A phenylalanine ends the target chain, just past a helix that mixes acidic and aliphatic side chains. Together with a neighbouring strand and an acidic loop, they form the site considered here on ribonuclease Z from Flavobacteriia. The binder is an antibody Fv.

Target sequence: MIIEKTDIATVIRNEKLSILDFFSNFSKNYAKFKNENLILDFSKSKGVDKENILLFLPIVKQHKNNGRSIVIILNEIEADNFPDEIIVVPTLVEGIDIIEMENIERDLGF

Starting design: VH: QVQLQQSGPDVVRPGVSVKISCKGSGYTFTKHKMHWVKQSHAKSLEWIGVISPKNGKTKYNQKFKGKAAITVDKSSSTAYLELARLTSEDSAIYYCASFIPSKFKTYWGQGTSVTVSS VL: DIVLTQSPATLSVTPGDSVSLSCRASQTIRVSLHWYQQKSHESPRLLIKYATRRESGIPSRFSGSGSGTDFTLSINSVETEDFGMYFCQQPKGLEWTFGAGTKLELK

In silico complex, binder last:
């Protein structure tokens, strides 16, 4: 897992792990990230399918209940295949845009 | 499938009010913002405002403050746009639209034509 | 507030021509720009999201480019079904901004 902090979110990238191995590592370390906006960047990940992404649903729900944003980056998957809680966008810039929108909504009480 | 179904066309006299409805289906209505957009004859689209159905909070384009009022009825999954003190400049097609982040897509209603006629 | 300026206002072409439509933002919006097509009596149809990403089901003859303040919608080999209005939109934050549109019409 490659970790980069930005003004808007912590970006956690997977380049070489399977999604299962990434999920295991992320889950073990989740307490460190629970109070931050998160971007899980799978743009360089191989063989990612819907069931792989659905593994994250419990953590996504927990993170959103904690009042923070979490967005997943995937280049080649249709976002309409997921539950409403899971936000998948194709690029990092789109992920940042979603989080900026959610920050504005939170700040204004929306 | 996500669908935004708007009320039918209205022909009204100057000085009265009109209320347009937009019923959302195929998604969780209360989780997603609803926008309203005006399109005059052969003119650009103008953003009117947005509402959060969860708590009823609104934000308006300054141009439409005092003209437009956006509300929701959560029990019927319906958003409303009310236009006050109509003039001929209010004659337009009005759209509801919602961005649904989990689908990474904006869905549009079919539009409601309002004609202000003397 | 962000202003989107589209040019030209009207573009008259023959089917098979390739064209470019311009949208300029008054300040940087990075890649937060969408392109819509609108035909008569229809609601807007999303073509391109985030400057370059073609929406599912949109023909490959449509492409978007640009970032920052200058954005282009390109149509390679226009077909008769492509005539209509084209709008750019900036969706950043809670409010939306639209360009005035470019009408693509038969010469």
């Amino acid at each position: 897992m490659i970790i980069e902090k930005t003004d808007i979110a912590t970006v956690i990238r997977n380049e070489k792990l399977s999604i299962l191995d990434f999920f295991s590592n992320f889950s073990k370390n989740y307490a460190k990230f629970k109070n931050e906006n998160l971007i899980l960047d799978f743009s360089k990940s191989k063989g990612v399918d819907k069931e792989n992404i659905l593994l994250f649903l419990p953590i996504v729900k927990q993170h959103k209940n904690n009042g923070r944003s979490i967005v997943i980056i995937l280049n080649e998957i249709e976002a309409d295949n997921f539950p409403d809680e899971i936000i998948v966008v194709p690029t990092l810039v789109e992920g940042i845009d979603i989080i900026e929108m959610e920050n504005i909504e939170r700040d204004l009480g929306f | 499938q996500v669908q935004l179904q708007q009320s039918g066309p209205d022909v009204v006299r100057p000085g009265v009010s009109v209320k347009i409805s937009c019923k959302g289906s195929g998604y969780t209505f209360t989780k997603h913002k609803m926008h309203w957009v005006k399109q005059s004859h052969a003119k650009s689209l103008e953003w009117i405002g947005v509402i959060s159905p969860k708590n009823g909070k609104t934000k308006y384009n300054q141009k439409f403050k005092g003209k437009a009022a956006i509300t929701v009825d959560k029990s019927s999954s319906t958003a409303y746009l009310e236009l006050a003190r109509l003039t001929s400049e209010d004659s337009a097609i009005y759209y509801c639209a919602s961005f649904i982040p989990s689908k990474f897509k904006t869905y549009w209603g079919q539009g409601t034509s309002v004609t202000v006629s003397s | 507030d962000i202003v989107l300026t589209q040019s030209p206002a009207t573009l008259s072409v023959t089917p098979g021509d390739s064209v470019s439509l311009s949208c300029r933002a008054s300040q940087t919006i990075r890649v937060s720009l969408h392109w819509y097509q609108q035909k008569s009596h229809e609601s807007p149809r999303l073509l391109i999201k985030y400057a370059t990403r073609r929406e599912s089901g949109i023909p490959s003859r449509f492409s978007g480019s640009g970032s920052g303040t200058d954005f282009t919608l390109s149509i390679n080999s226009v077909e008769t079904e492509d005539f209509g209005m084209y709008f750019c939109q900036q969706p950043k934050g809670l409010e939306w901004t639209f360009g005035a549109g470019t009408k693509l019409e038969l010469k």

All structures and outcomes here are computed, and none has been measured. Numbering runs sequentially along each chain, with no antibody numbering scheme.

At the start, heavy-chain CDR-H3 lies against target I87, V89, I98 and M101, while CDR-H2 meets the tail ending in F110. The light-chain loops follow the helix. Each mutant is compared with the baseline, the best design so far, and its mutations carry forward only if it becomes the new baseline.

Heavy-chain S52→G and T58→A, both in CDR-H2, leave predicted binding about the same. Both positions only graze target F110, before and after. Light-chain L94 loses its contact with target E105 at no evident cost.

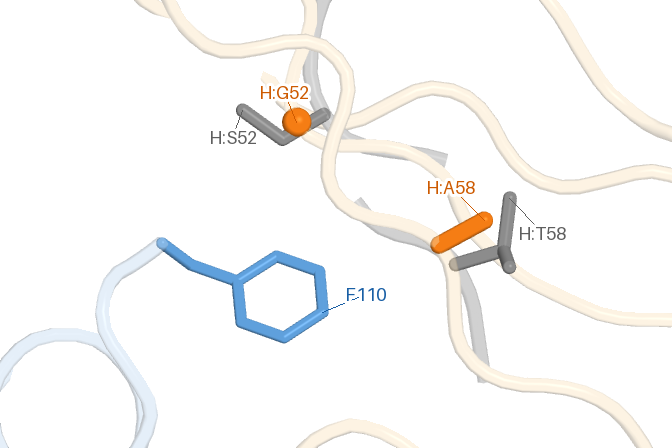
Heavy-chain S52→G and T58→A near target F110, with old side chains in gray, new ones in orange and the target in blue. Only one of the repeated predictions is pictured each time, with dashes for its possible hydrogen bonds; the description keeps to bonds found in a majority of the models.

With heavy-chain T58→M, the modelled interface is essentially unchanged. Methionine is longer and more hydrophobic than threonine, yet it too only brushes target F110.

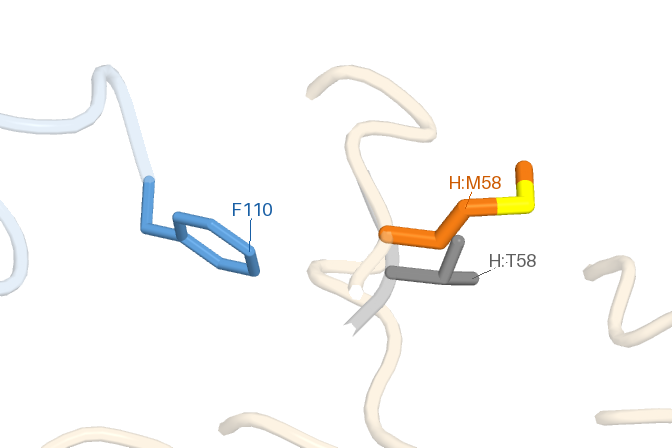
Heavy-chain T58→M beside target F110.

Light-chain Y50→K and R53→K, in CDR-L2, make predicted binding weaker. The tyrosine rests against target E94 and D97, whereas its replacement keeps only E94. Position 53 gives up target P90 and finds no steady partner. A new salt bridge from light-chain K92 to target E100 does not make up the difference, and the cost cannot be assigned to either mutation alone.

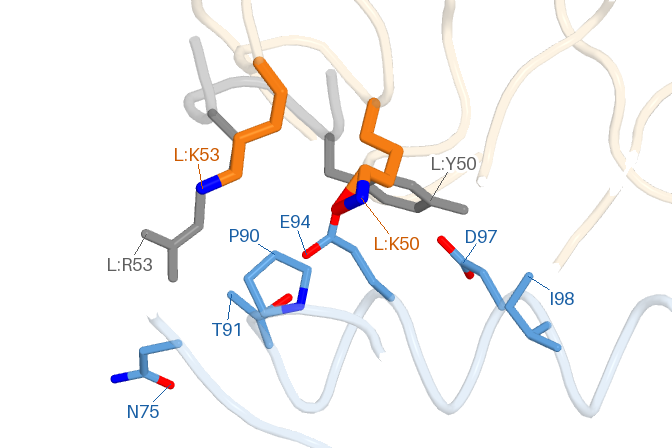
Light-chain Y50→K and R53→K with target P90, E94, D97 and their neighbours.

Pairing light-chain V31→F, in CDR-L1, with Y50→Q has little effect on predicted binding. Phenylalanine meets target V93 as valine does, while glutamine keeps target E94 and loses D97. The D97 contact therefore seems dispensable, at least in this pairing.

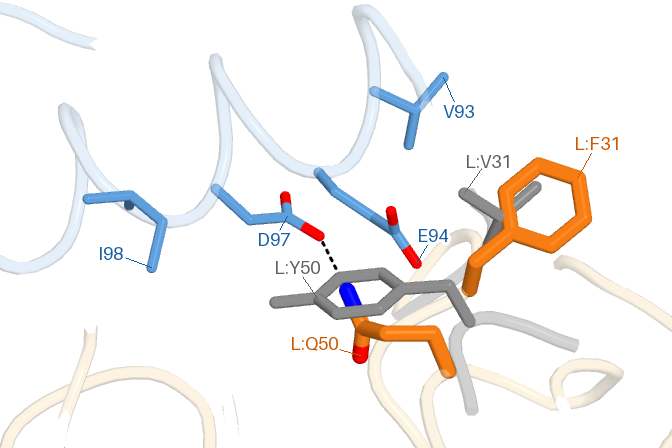
Light-chain V31→F and Y50→Q with target V93, E94, D97 and I98.

When heavy-chain P101→K in CDR-H3 is combined with light-chain S56→K in CDR-L2, the modelled interface improves. Heavy-chain K101 retains the proline's contact with target I87 and adds salt bridges to target E102 and E105. Light-chain position 56 merely skims target E78 with either residue. The new charge pairing is the likelier cause, although this mutant does not separate the two mutations. Both enter the baseline.

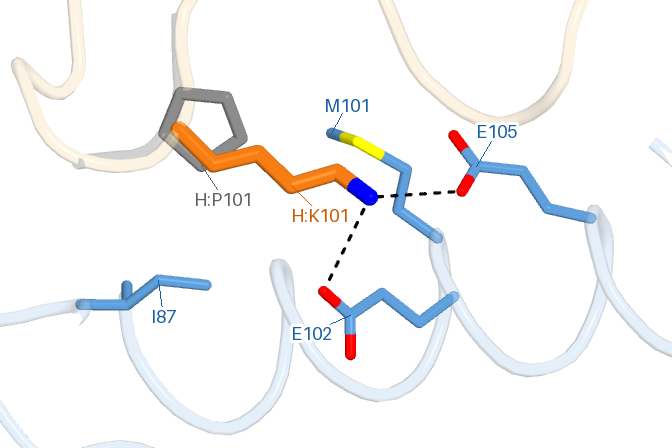
Heavy-chain P101→K among target I87, M101, E102 and E105.

Heavy-chain F104→N, also in CDR-H3, gives stronger predicted binding and joins the baseline. The phenylalanine lies against target V89, E94 and I98. Asparagine keeps V89, gives up I98 and hydrogen-bonds to E94. Light-chain framework residue K49 also gains a salt bridge to that glutamate, while heavy-chain S102 loses its hydrogen bond to target D84. A small amide plausibly suits the E94 carboxylate better than a nonpolar ring does.

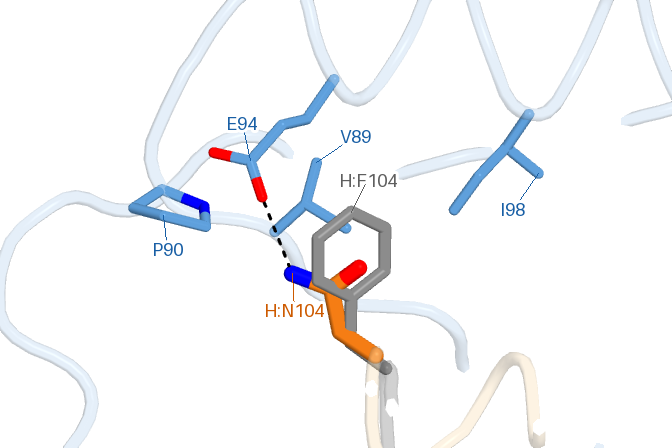
Heavy-chain F104→N with target V89, P90, E94 and I98.

Heavy-chain K33→R, in CDR-H1, together with light-chain Y50→F leaves predicted binding level. Arginine preserves the salt bridge to target E105 and adds contact with target M101 and F110. Phenylalanine keeps the tyrosine's packing but, lacking a hydroxyl, loses the hydrogen bond to target D97. Gains and losses may cancel, or each may be minor.

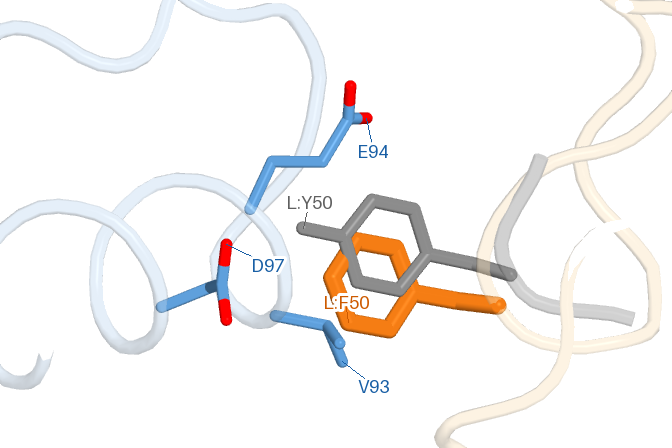
Light-chain Y50→F against target V93, E94 and D97.

The mutant carrying heavy-chain T28→R and light-chain R30→K shows no clear change in predicted binding. In CDR-H1, arginine trades a hydrogen bond to target D84 for packing against it and a salt bridge to target E85. In CDR-L1, position 30 loses a marginal contact with target E100. An added salt bridge evidently does not guarantee a gain.

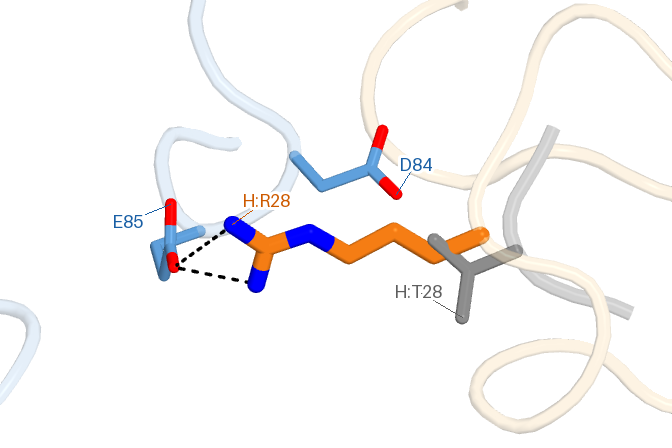
Heavy-chain T28→R next to target D84 and E85.

After light-chain V31→L and Y50→H, the modelled interface is about as good as before. Leucine makes fuller contact with target V93. Histidine keeps the hydrogen bond to target D97 and the packing on E94, but no longer packs against V93 or D97. Contacts gained elsewhere, including light-chain K92 with target E100, bring no net benefit.

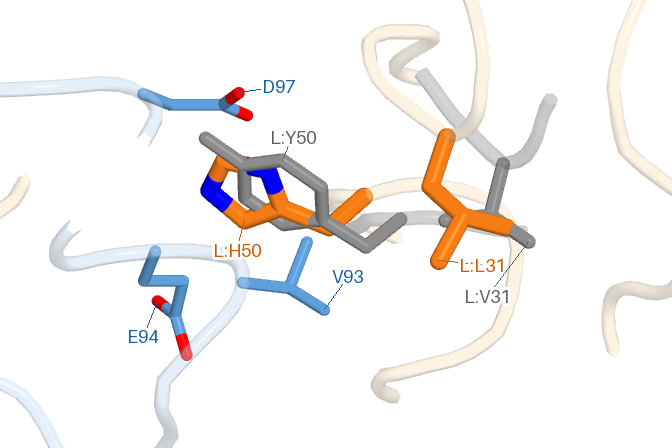
Light-chain V31→L and Y50→H with target V93, E94 and D97.

With light-chain R30→K and L94→S, the modelled interface deteriorates sharply. The CDR-L3 leucine nestles against target I104, L108 and F110, whereas serine holds no steady contact. Position 30 again loses only its faint touch on target E100. Since R30→K is tolerated in the earlier pairing, the likely cause is the loss of leucine from this hydrophobic patch.

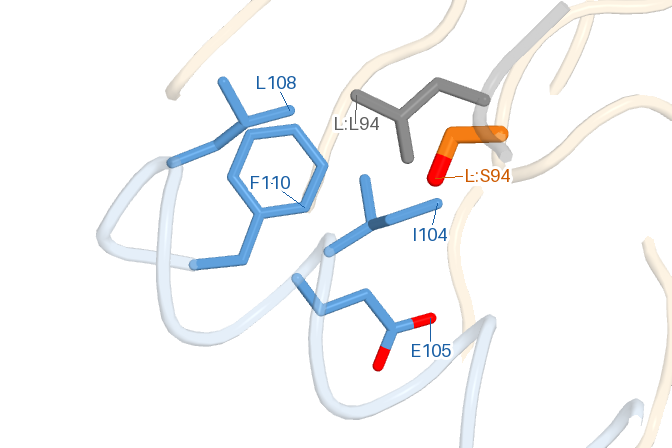
Light-chain L94→S facing target I104, E105, L108 and F110.

Heavy-chain S52→D results in weaker predicted binding. Aspartate sits against target F110 just as serine does in this baseline, but nearby heavy-chain N55 loses its hydrogen bond to the backbone of target G109. Given that glycine is tolerated here, the trouble may be added bulk or a negative charge beside the end of an acidic chain.

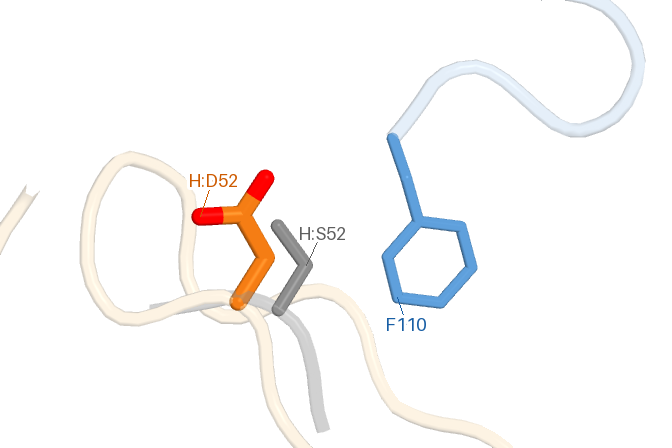
Heavy-chain S52→D beside target F110.

Light-chain R53→L improves the modelled interface and is carried into the baseline. Arginine contacts target P90 and forms a salt bridge with E94, while leucine only grazes target T91 and E94. Elsewhere, heavy-chain K33 gains contact with target F110, and heavy-chain K101 loses target M101. These contacts do not explain the gain.

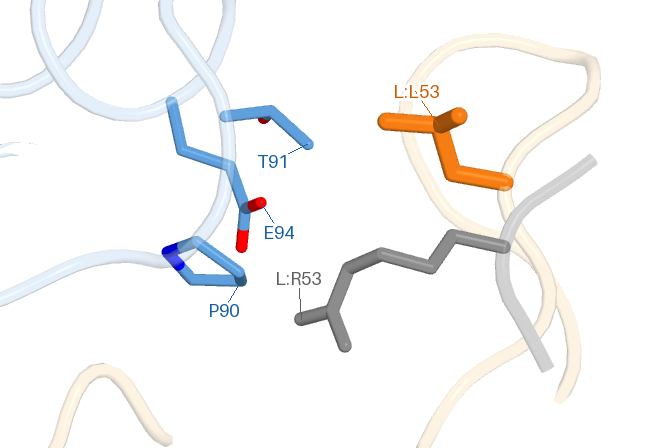
Light-chain R53→L near target P90, T91 and E94.

For light-chain G93→L, in CDR-L3, predicted binding is weaker. Leucine packs against target I104, which glycine scarcely reaches, but heavy-chain V50 loses contact with target F110. The extra bulk may disturb how the target's tail sits between the two antibody chains.

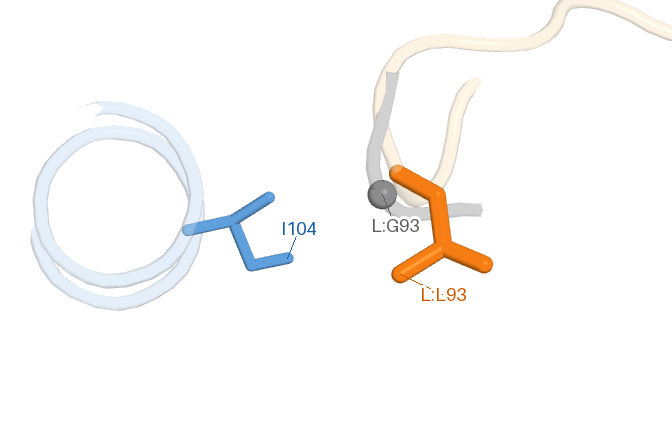
Light-chain G93→L against target I104.

Heavy-chain N104→E causes the modelled interface to deteriorate. Glutamate still touches target V89, but the hydrogen bond to target E94 gives way to a close approach of like charges. Repulsion is the probable cost, and a new salt bridge from light-chain R30 to target E100 does not offset it.

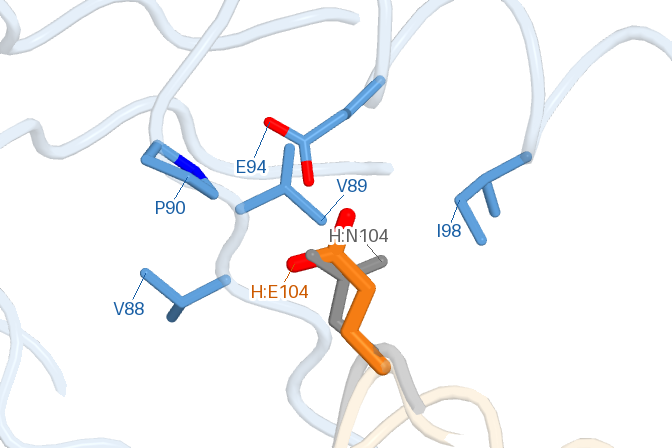
Heavy-chain N104→E with target V89, E94, I98 and their neighbours.

Combining heavy-chain N104→L with light-chain G93→S weakens predicted binding. Leucine contacts target V89 and I98 but cannot hydrogen-bond to E94, while serine, like glycine, hardly reaches target I104. The lost hydrogen bond would fit the results for phenylalanine and glutamate at this heavy-chain position, though the serine may contribute.

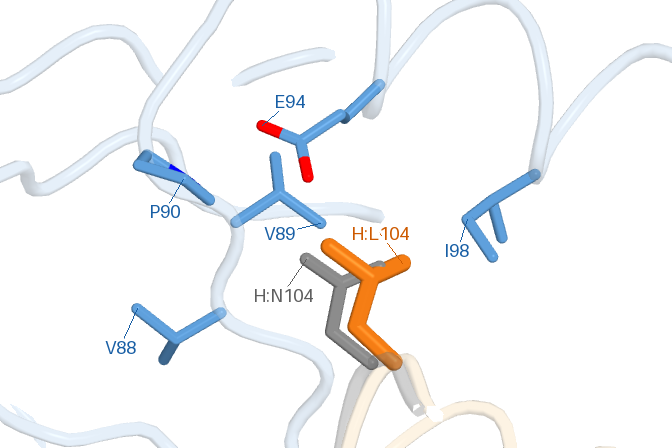
Heavy-chain N104→L with target V89, E94, I98 and their neighbours.

Light-chain K56→S, a return to the starting residue, makes no appreciable difference to predicted binding, so the baseline keeps lysine. Neither side chain has a steady target contact. This supports heavy-chain P101→K as the source of the gain when the two lysines arrive together.

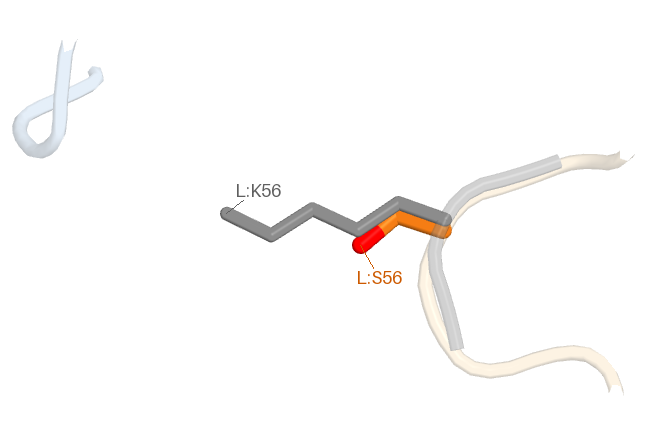
Light-chain K56→S, with no target residue close enough to be drawn.

The best design overall carries heavy-chain P101→K and F104→N with light-chain R53→L and S56→K. Its predicted binding is far stronger than that of the starting design, and its interface is modelled with confidence.

Final design: VH: QVQLQQSGPDVVRPGVSVKISCKGSGYTFTKHKMHWVKQSHAKSLEWIGVISPKNGKTKYNQKFKGKAAITVDKSSSTAYLELARLTSEDSAIYYCASFIKSKNKTYWGQGTSVTVSS VL: DIVLTQSPATLSVTPGDSVSLSCRASQTIRVSLHWYQQKSHESPRLLIKYATLREKGIPSRFSGSGSGTDFTLSINSVETEDFGMYFCQQPKGLEWTFGAGTKLELK

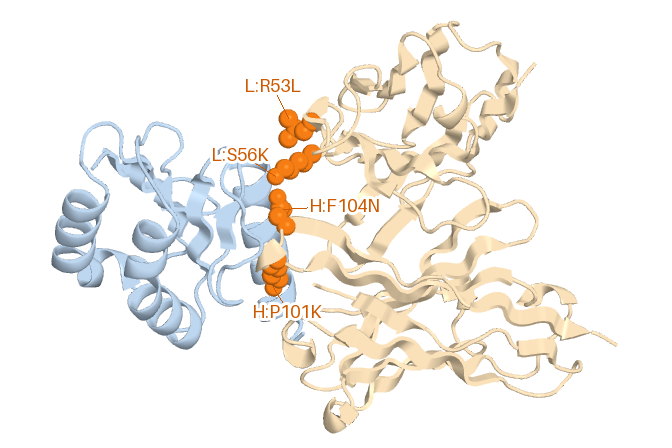
The whole final complex, with the target in pale blue, the binder in pale orange and the side chains that differ from the start as orange spheres.

The predictions favor a binder that pairs specific acids on the target helix while covering the hydrophobic patch at its end. At heavy-chain 101, that means a long, positive side chain such as lysine, reaching target E102 and E105. At heavy-chain 104, it means a small, neutral hydrogen-bond donor such as asparagine, facing target E94. At light-chain 94, it appears to mean a hydrophobic residue such as leucine, against target I104, L108 and F110. Leucine is also preferred to arginine at light-chain 53, for reasons that remain unclear.

Around these positions, the modelled interface keeps heavy-chain K33 on target E105, heavy-chain F99 on target I98 and M101, heavy-chain N55 and K57 on the tail's backbone, and light-chain K49 on target E94, although their individual contributions are untested. Heavy-chain 58 and light-chain 31 and 56 tolerate the changes tried, and light-chain 50 accepts glutamine, phenylalanine or histidine in paired mutants.

The predictions disfavor acidic residues at heavy-chain 52 and 104, nonpolar residues at heavy-chain 104, bulk at light-chain 93, lysines at both light-chain 50 and 53 and, apparently most of all, a small polar residue at light-chain 94.